# Nanobody substitutions against MntR

The target is the transcriptional regulator MntR: MDRLGQSLEDYLEAIYLISKERKVVRITEIADRLGVKKPSVVAAVKKLKDLGLVEQERYGYIELTDEGKVVAHEIYSRHLTLFRFFRDVLGVDARVANQDACMMEHYLSEETLTKLKRFVERLLEGGE

The starting nanobody is: EVQLVESGGGQVETGGSLRLSCQASGSISDLYFIAWFRQRPGKEREFVATILSANGRTTYGSSVKGRFTISRDNAKSTVYLQMNSLKPEDTAVYYCYALGPGGESWGQGTQVTVSS

The site on MntR is mostly helical. Its hydrophobic residues are Leu8, Leu12, Leu51, Val70, Val71, Ile75 and, in a loop, Leu53. Among them lie the acidic Glu9, Asp50, Glu67, Glu74 and Glu110 and the basic Lys47 and Arg78. Numbering is sequential along each chain and follows no antibody scheme.

All structures and outcomes here are computed from models of the interface, not measured. Each mutant is built on the best design so far and compared with it.

## Tyr32Ile and Pro101Asp

In CDR1, Tyr32 hydrogen-bonds to the target's Glu9 and lies against Val71, Glu74, Ile75 and Arg78. In CDR3, Pro101 touches the target's His106. How do isoleucine and aspartate fare there?

The mutant ranks worse and cannot be placed reliably on MntR. Isoleucine lacks tyrosine's ring and hydroxyl, while aspartate adds charge near an acidic surface. Either could be responsible.

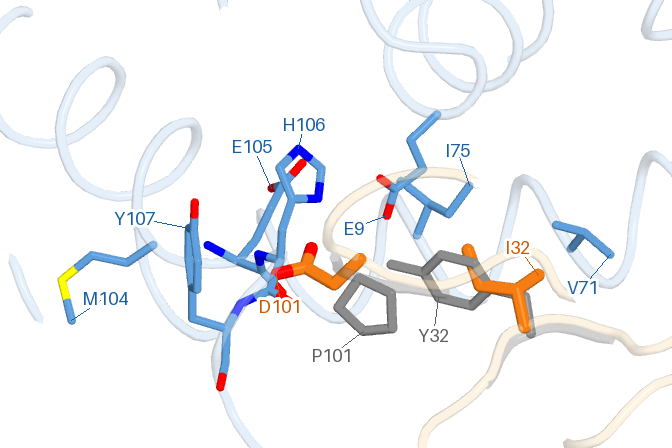
Tyr32Ile and Pro101Asp overlaid on the earlier pose, with old side chains gray, new ones orange and target residues, including Glu9, Val71 and His106, blue. These views use one predicted model apiece and draw its polar contacts as dashes; the text follows the consensus of the predictions, so the two can differ.

## Ser29Asp and Phe33Met

Also in CDR1, Ser29 has no lasting contact, while Phe33 meets the target's Leu51, Leu53 and Val71. What follows from aspartate at 29 and methionine at 33?

Predicted affinity is higher, and both substitutions are kept. Asp29 stays clear of MntR, and Met33 touches only Leu53. Elsewhere, the nanobody's Pro101 reaches the target's Glu110 and its Glu104 reaches Leu8, while its Tyr32 loses Arg78. Flexible methionine may let the loops settle differently, but neither substitution is tested alone.

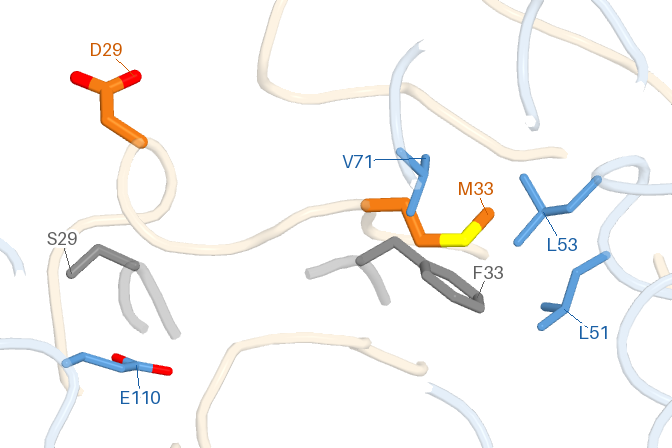
Phe33Met and Ser29Asp with the target's Leu51, Leu53, Val71 and Glu110.

## Leu52Tyr and Glu104Lys

Leu52 in CDR2 rests on the target's Glu67, Val70 and Val71. Glu104 in CDR3 touches the target's Leu8 and forms a salt bridge with Lys47. What happens with tyrosine and lysine in their places?

The pair is predicted to impair binding severely, and no dependable pose emerges. The charge reversal is the likelier cause, since it would turn attraction to the target's Lys47 into repulsion.

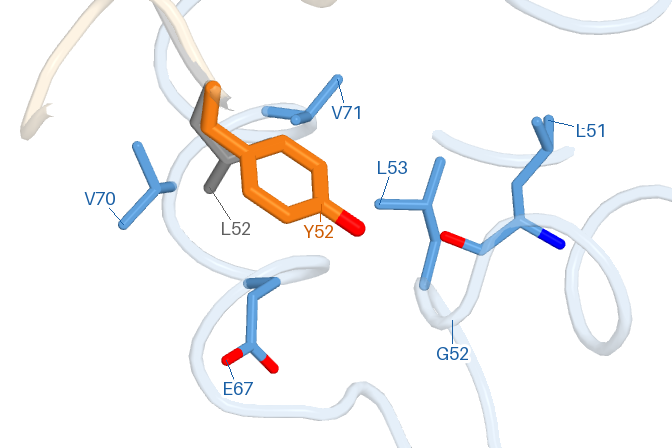
Leu52Tyr overlaid on the earlier pose, near the target's Glu67, Val70 and Val71.

## Arg57Lys and Pro101Asp

Arg57 in CDR2 forms salt bridges with the target's Asp66 and Glu67, and Pro101 now lies against the target's Arg78 and Glu110. How does the design respond to lysine at 57 and aspartate at 101?

It ranks far worse, and its position on MntR is uncertain. Lysine keeps the charge, though not arginine's broad hydrogen-bonding group. Aspartate removes proline's backbone constraint and may be repelled by the target's Glu110.

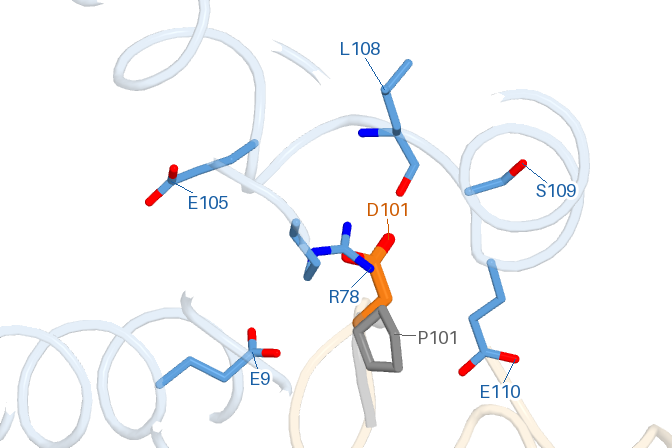
Pro101Asp overlaid on the earlier pose, near the target's Glu9, Arg78 and Glu110.

## Tyr97Arg and Gly103Lys

At the base of CDR3, Tyr97 leans on the target's Leu51, while Gly103 only grazes the target's Glu9. What do two positive charges do here?

They are computed to be strongly unfavorable, leaving no trustworthy complex. Arginine probably suits a leucine neighbor poorly, especially near the target's Lys47, and lysine may crowd a spot that held no side chain.

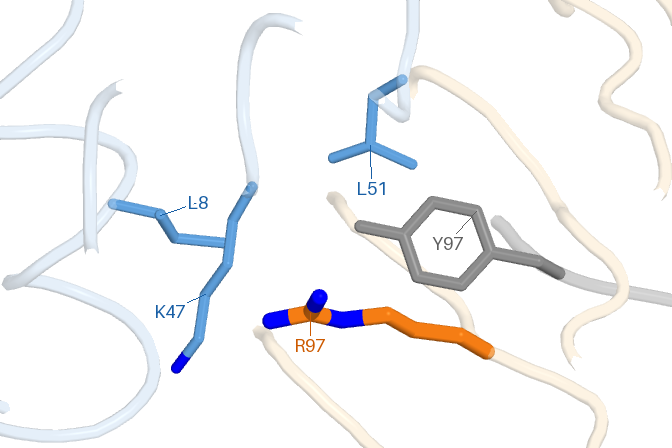
Tyr97Arg with the target's Leu8, Lys47 and Leu51.

## Tyr32Glu and Glu104Gln

Tyr32 covers the target's Val71, Glu74 and Ile75, and the nanobody's Glu104 pairs with the target's Lys47. What if position 32 gains a negative charge and 104 loses one?

The mutant underperforms badly in silico and finds no convincing pose. Glutamate at 32 would face hydrophobic and acidic neighbors, and glutamine cannot form a salt bridge, so both may contribute.

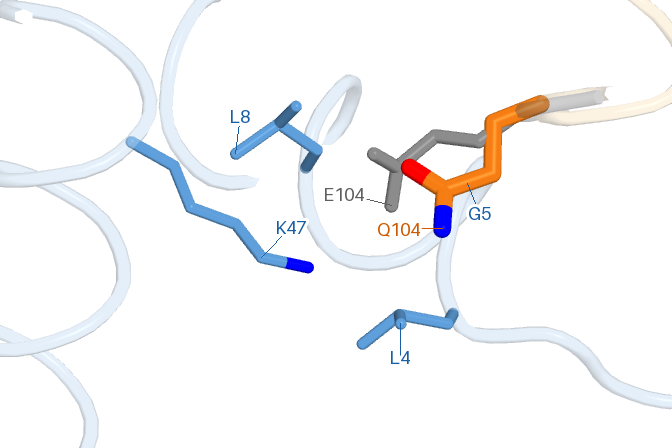
Glu104Gln overlaid on the earlier pose, near the target's Leu8 and Lys47.

## Leu99Phe

Leu99 in CDR3 just brushes the target's Leu8. What does phenylalanine do in its place?

It is predicted to improve binding and is carried forward. Phe99 contacts the target's Leu8, Glu9 and Leu53. The nanobody's Tyr32 regains the target's Arg78 and its Phe37 reaches Asp50, although its Pro101 leaves Glu110. This substitution stands alone and so earns the credit, probably because the ring fills hydrophobic space that leucine left open.

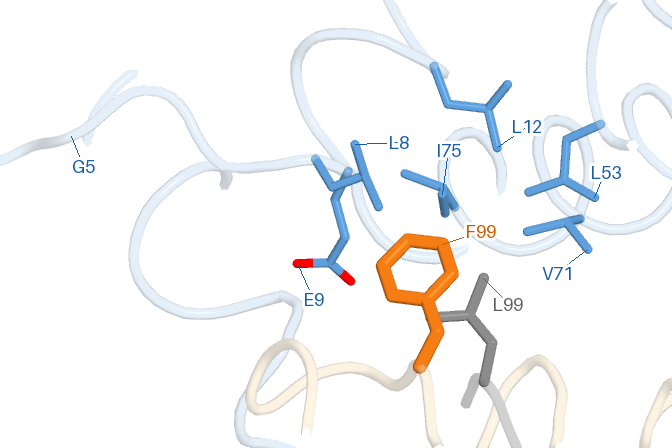
Leu99Phe with the target's Leu8, Glu9, Leu12 and Leu53.

## Asp30Glu and Met33Lys

Asp30 in CDR1 touches the target's like-charged Glu110, and Met33 now meets the target's Leu51 and Leu53. How do glutamate and lysine compare?

Predicted affinity is much lower, with no reliable placement. Lysine resembles methionine in shape but would bring a charge against two leucines. Glutamate also leaves the possible repulsion at position 30 unrelieved.

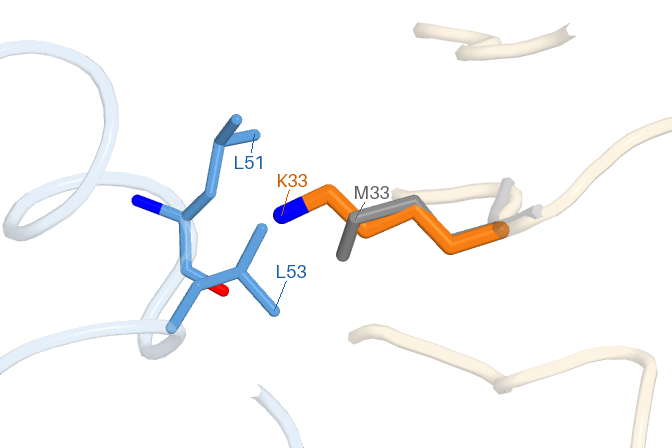
Met33Lys overlaid on the earlier pose, beside the target's Leu51 and Leu53.

## Tyr32Asp and Pro101Asp

Tyr32 hydrogen-bonds to the target's Glu9 and spans Val71, Glu74, Ile75 and Arg78, while Pro101 touches the target's Arg78 and His106. What comes of aspartate at both?

The mutant ranks far worse, and its pose is unresolved. Although the target's Arg78 offers a positive partner, lost packing and the nearby Glu9 and Glu74 plausibly outweigh it.

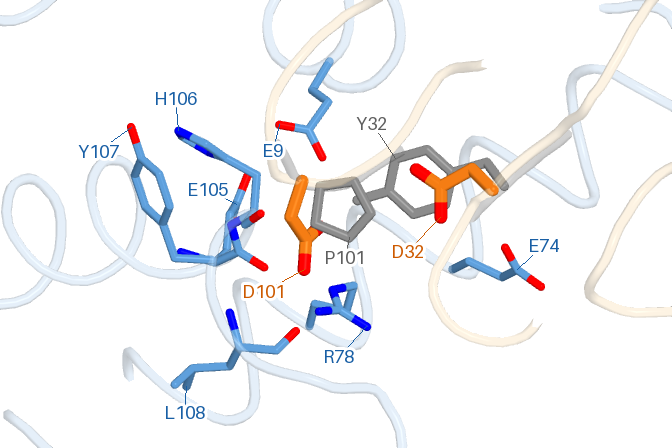
Tyr32Asp and Pro101Asp overlaid on the earlier pose, near the target's Glu9, Glu74, Arg78 and His106.

## Arg57Gly and Tyr97Phe

Arg57 pairs with the target's Asp66 and Glu67, and Tyr97 contacts the target's Leu51. What is the effect of trimming them to glycine and phenylalanine?

The combination is computed to be unfavorable. Phe97 still meets the target's Leu51, but Gly57 makes no lasting contact, so the missing salt bridges are the likelier cost.

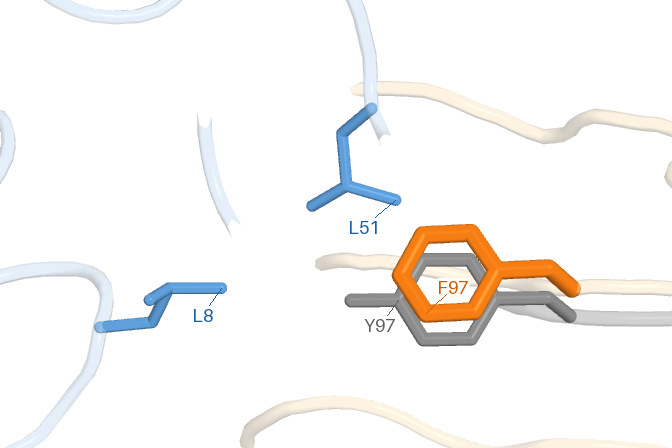
Tyr97Phe with the target's Leu8 and Leu51.

## Tyr97Asp and Phe99Arg

Tyr97 sits against the target's Leu51, and Phe99 against the target's Leu8, Glu9 and Leu53. How do aspartate and arginine fare in place of these rings?

They are predicted to impair binding greatly, and no credible pose remains. Arginine might pair with the target's Glu9, but covering leucines with charged groups probably costs more than that could return.

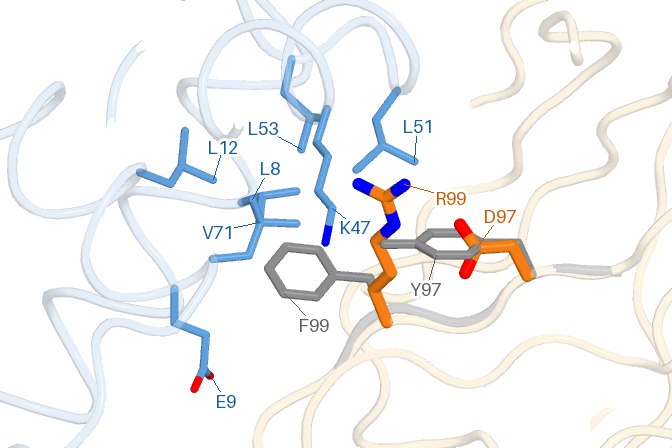
Phe99Arg and Tyr97Asp overlaid on the earlier pose, near the target's Leu8, Glu9, Leu51 and Leu53.

## Gly102Arg

Gly102 in CDR3 makes only glancing contact with the target's His106. What does arginine change?

The mutant ranks about the same and is not kept. Arg102 hydrogen-bonds to the backbone of the target's His106. The nanobody's Glu104 nestles against the target's Lys47, while its Phe37 loses Asp50. The new bond may simply replace one to water.

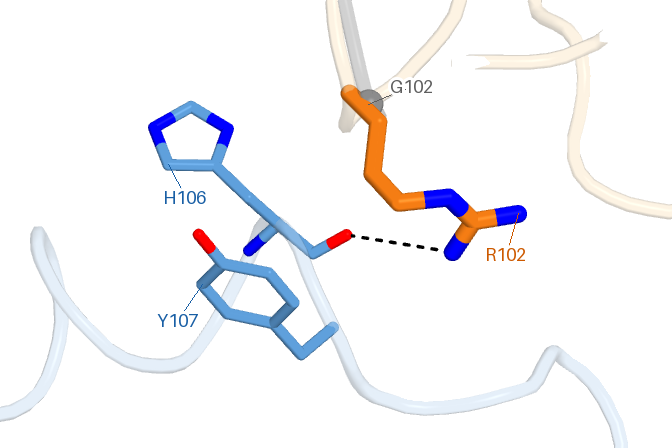
Gly102Arg with the target's His106 and Tyr107.

## Arg57Pro and Glu104Asp

Arg57 bridges to the target's Asp66 and Glu67, while Glu104 touches the target's Leu8 and pairs with Lys47. What results from proline at 57 and a shorter acid at 104?

The mutant underperforms in silico. Pro57 has no steady partner, and Asp104 keeps the salt bridge but loses the target's Leu8. The nanobody's Phe99 gains the target's Val71 and its Gly102 backbone bonds to Glu9, while its Phe37 leaves Asp50. These gains apparently cannot offset the losses.

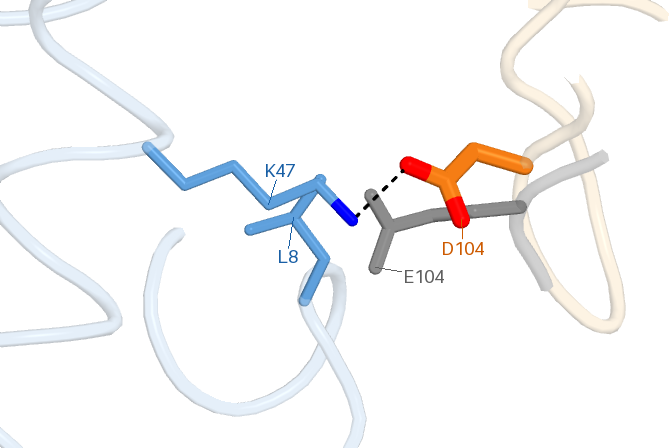
Glu104Asp with the target's Leu8 and Lys47.

## Tyr32Trp and Leu52Tyr

Tyr32 hydrogen-bonds to the target's Glu9 and lies along Val71, Glu74, Ile75 and Arg78. Leu52 touches the target's Glu67 and Val70. What happens when both grow larger?

Predicted affinity is higher, and both substitutions are adopted. The pose shifts. Trp32 covers the target's Glu9, Val71, Glu74 and Ile75, now hydrogen-bonding to Glu74. Tyr52 touches the target's Glu67 and bonds to the backbone of Leu51. Framework Phe47 replaces Phe37 against the target's Asp50, and the nanobody's Asp30 leaves the target's Glu110.

Rings with hydrogen-bond donors seem to suit this mixed surface, though the credit cannot be divided. Tyr52's acceptability here also points to Glu104Lys as the problem in their earlier pairing.

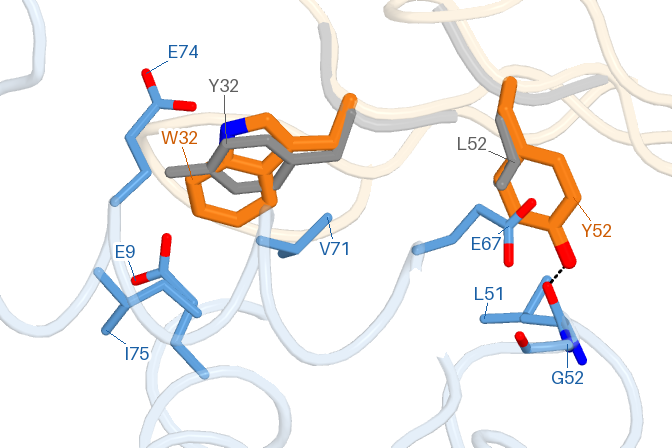
Tyr32Trp and Leu52Tyr, with the old binder overlaid on the new pose, near the target's Leu51, Glu67, Val71 and Glu74.

## Tyr52Ile and Gly103Asn

Tyr52 bonds to the backbone of the target's Leu51 and touches Glu67, while Gly103 skims the target's Glu9. How do isoleucine and asparagine perform?

The mutant ranks far worse. Ile52 meets the target's Glu67 and Val70 without the hydrogen bond, and Asn103 still only skims Glu9. The nanobody's Trp32 loses its bond to the target's Glu74, and its Phe47 loses Asp50. Losing the ring may unsettle the pose, or CDR3 may need glycine's flexibility at 103.

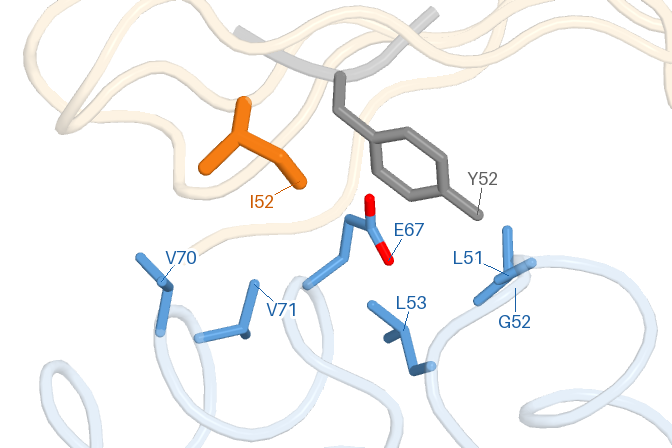
Tyr52Ile with the target's Leu51, Glu67, Val70 and Val71.

## Thr50Ile

Thr50 in CDR2 lightly touches the target's Asp50 and Leu51. What does a more hydrophobic side chain do?

Predicted affinity is essentially unchanged, so threonine stays. Ile50 rests on the target's Leu51, and the nanobody's Phe37 regains the target's Asp50. The contacts do not explain why this brings no benefit.

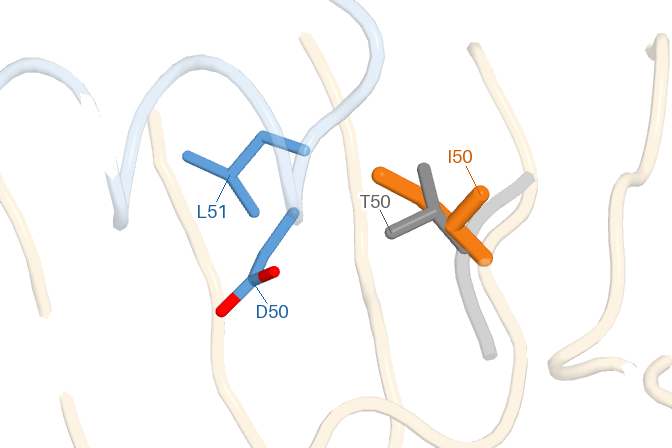
Thr50Ile with the target's Asp50 and Leu51.

## Tyr52Phe and Gly100Glu

Tyr52 touches the target's Glu67 and donates a hydrogen bond to the Leu51 backbone. Gly100 in CDR3 grazes the target's Glu9. What follows from removing the hydroxyl and adding a glutamate?

The mutant outperforms the best design so far in silico, and both substitutions are kept. Phe52 gives up the hydrogen bond but lies against the target's Glu67, Val70 and Val71, while Glu100 hardly meets Glu9. Covering the valines with a ring may be worth more than the bond, though a contribution from Glu100 cannot be excluded.

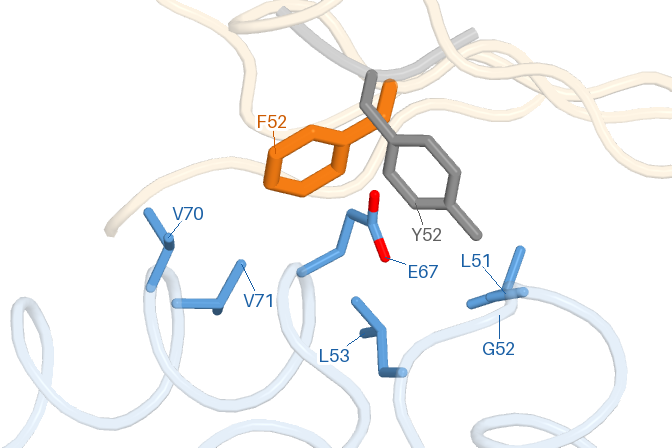
Tyr52Phe with the target's Leu51, Glu67, Val70 and Val71.

## What MntR wants from a binder

That mutant is the best overall and ranks far better than the start, with a confidently predicted interface. It carries Ser29Asp, Tyr32Trp, Phe33Met, Leu52Phe, Leu99Phe and Gly100Glu.

Its sequence is: EVQLVESGGGQVETGGSLRLSCQASGSIDDLWMIAWFRQRPGKEREFVATIFSANGRTTYGSSVKGRFTISRDNAKSTVYLQMNSLKPEDTAVYYCYAFEPGGESWGQGTQVTVSS

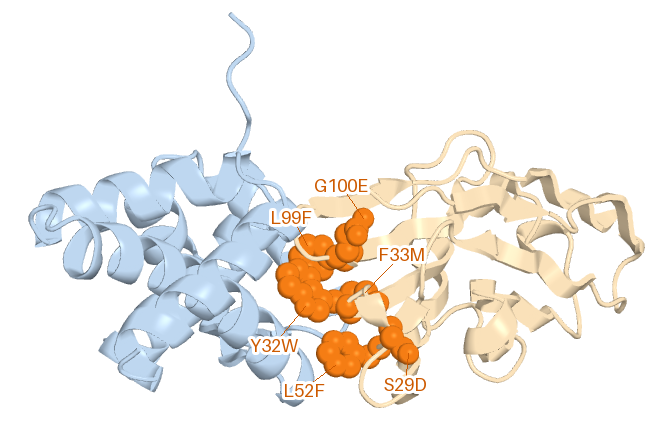
The final complex, with MntR pale blue, the nanobody pale orange and side chains that differ from the start as orange spheres.

The predictions favor aromatic side chains over MntR's hydrophobic patches. The nanobody's Trp32 covers the target's Val71 and Ile75 while bonding to Glu74, its Phe52 covers Val70 and Val71, and its Phe99 meets Leu8 and Leu53. Its Met33 and Tyr97 add uncharged cover for the target's Leu51. Only Phe99 shows its benefit in isolation.

Around this core, the predictions favor complementary charges: arginine at nanobody position 57 for the target's Glu67, and glutamate at 104 for the target's Lys47. Extra contacts from the nanobody's Ile50 or Arg102 bring no computed gain.

They disfavor charges at nanobody positions 32, 33, 97 and 99, isoleucine at 32 or 52, aspartate at 101, and replacing Arg57, Gly103 or Glu104. Each warning comes from paired substitutions, so it is less certain for any one residue than for the overall pattern of a hydrophobic core with matched charges at its edge.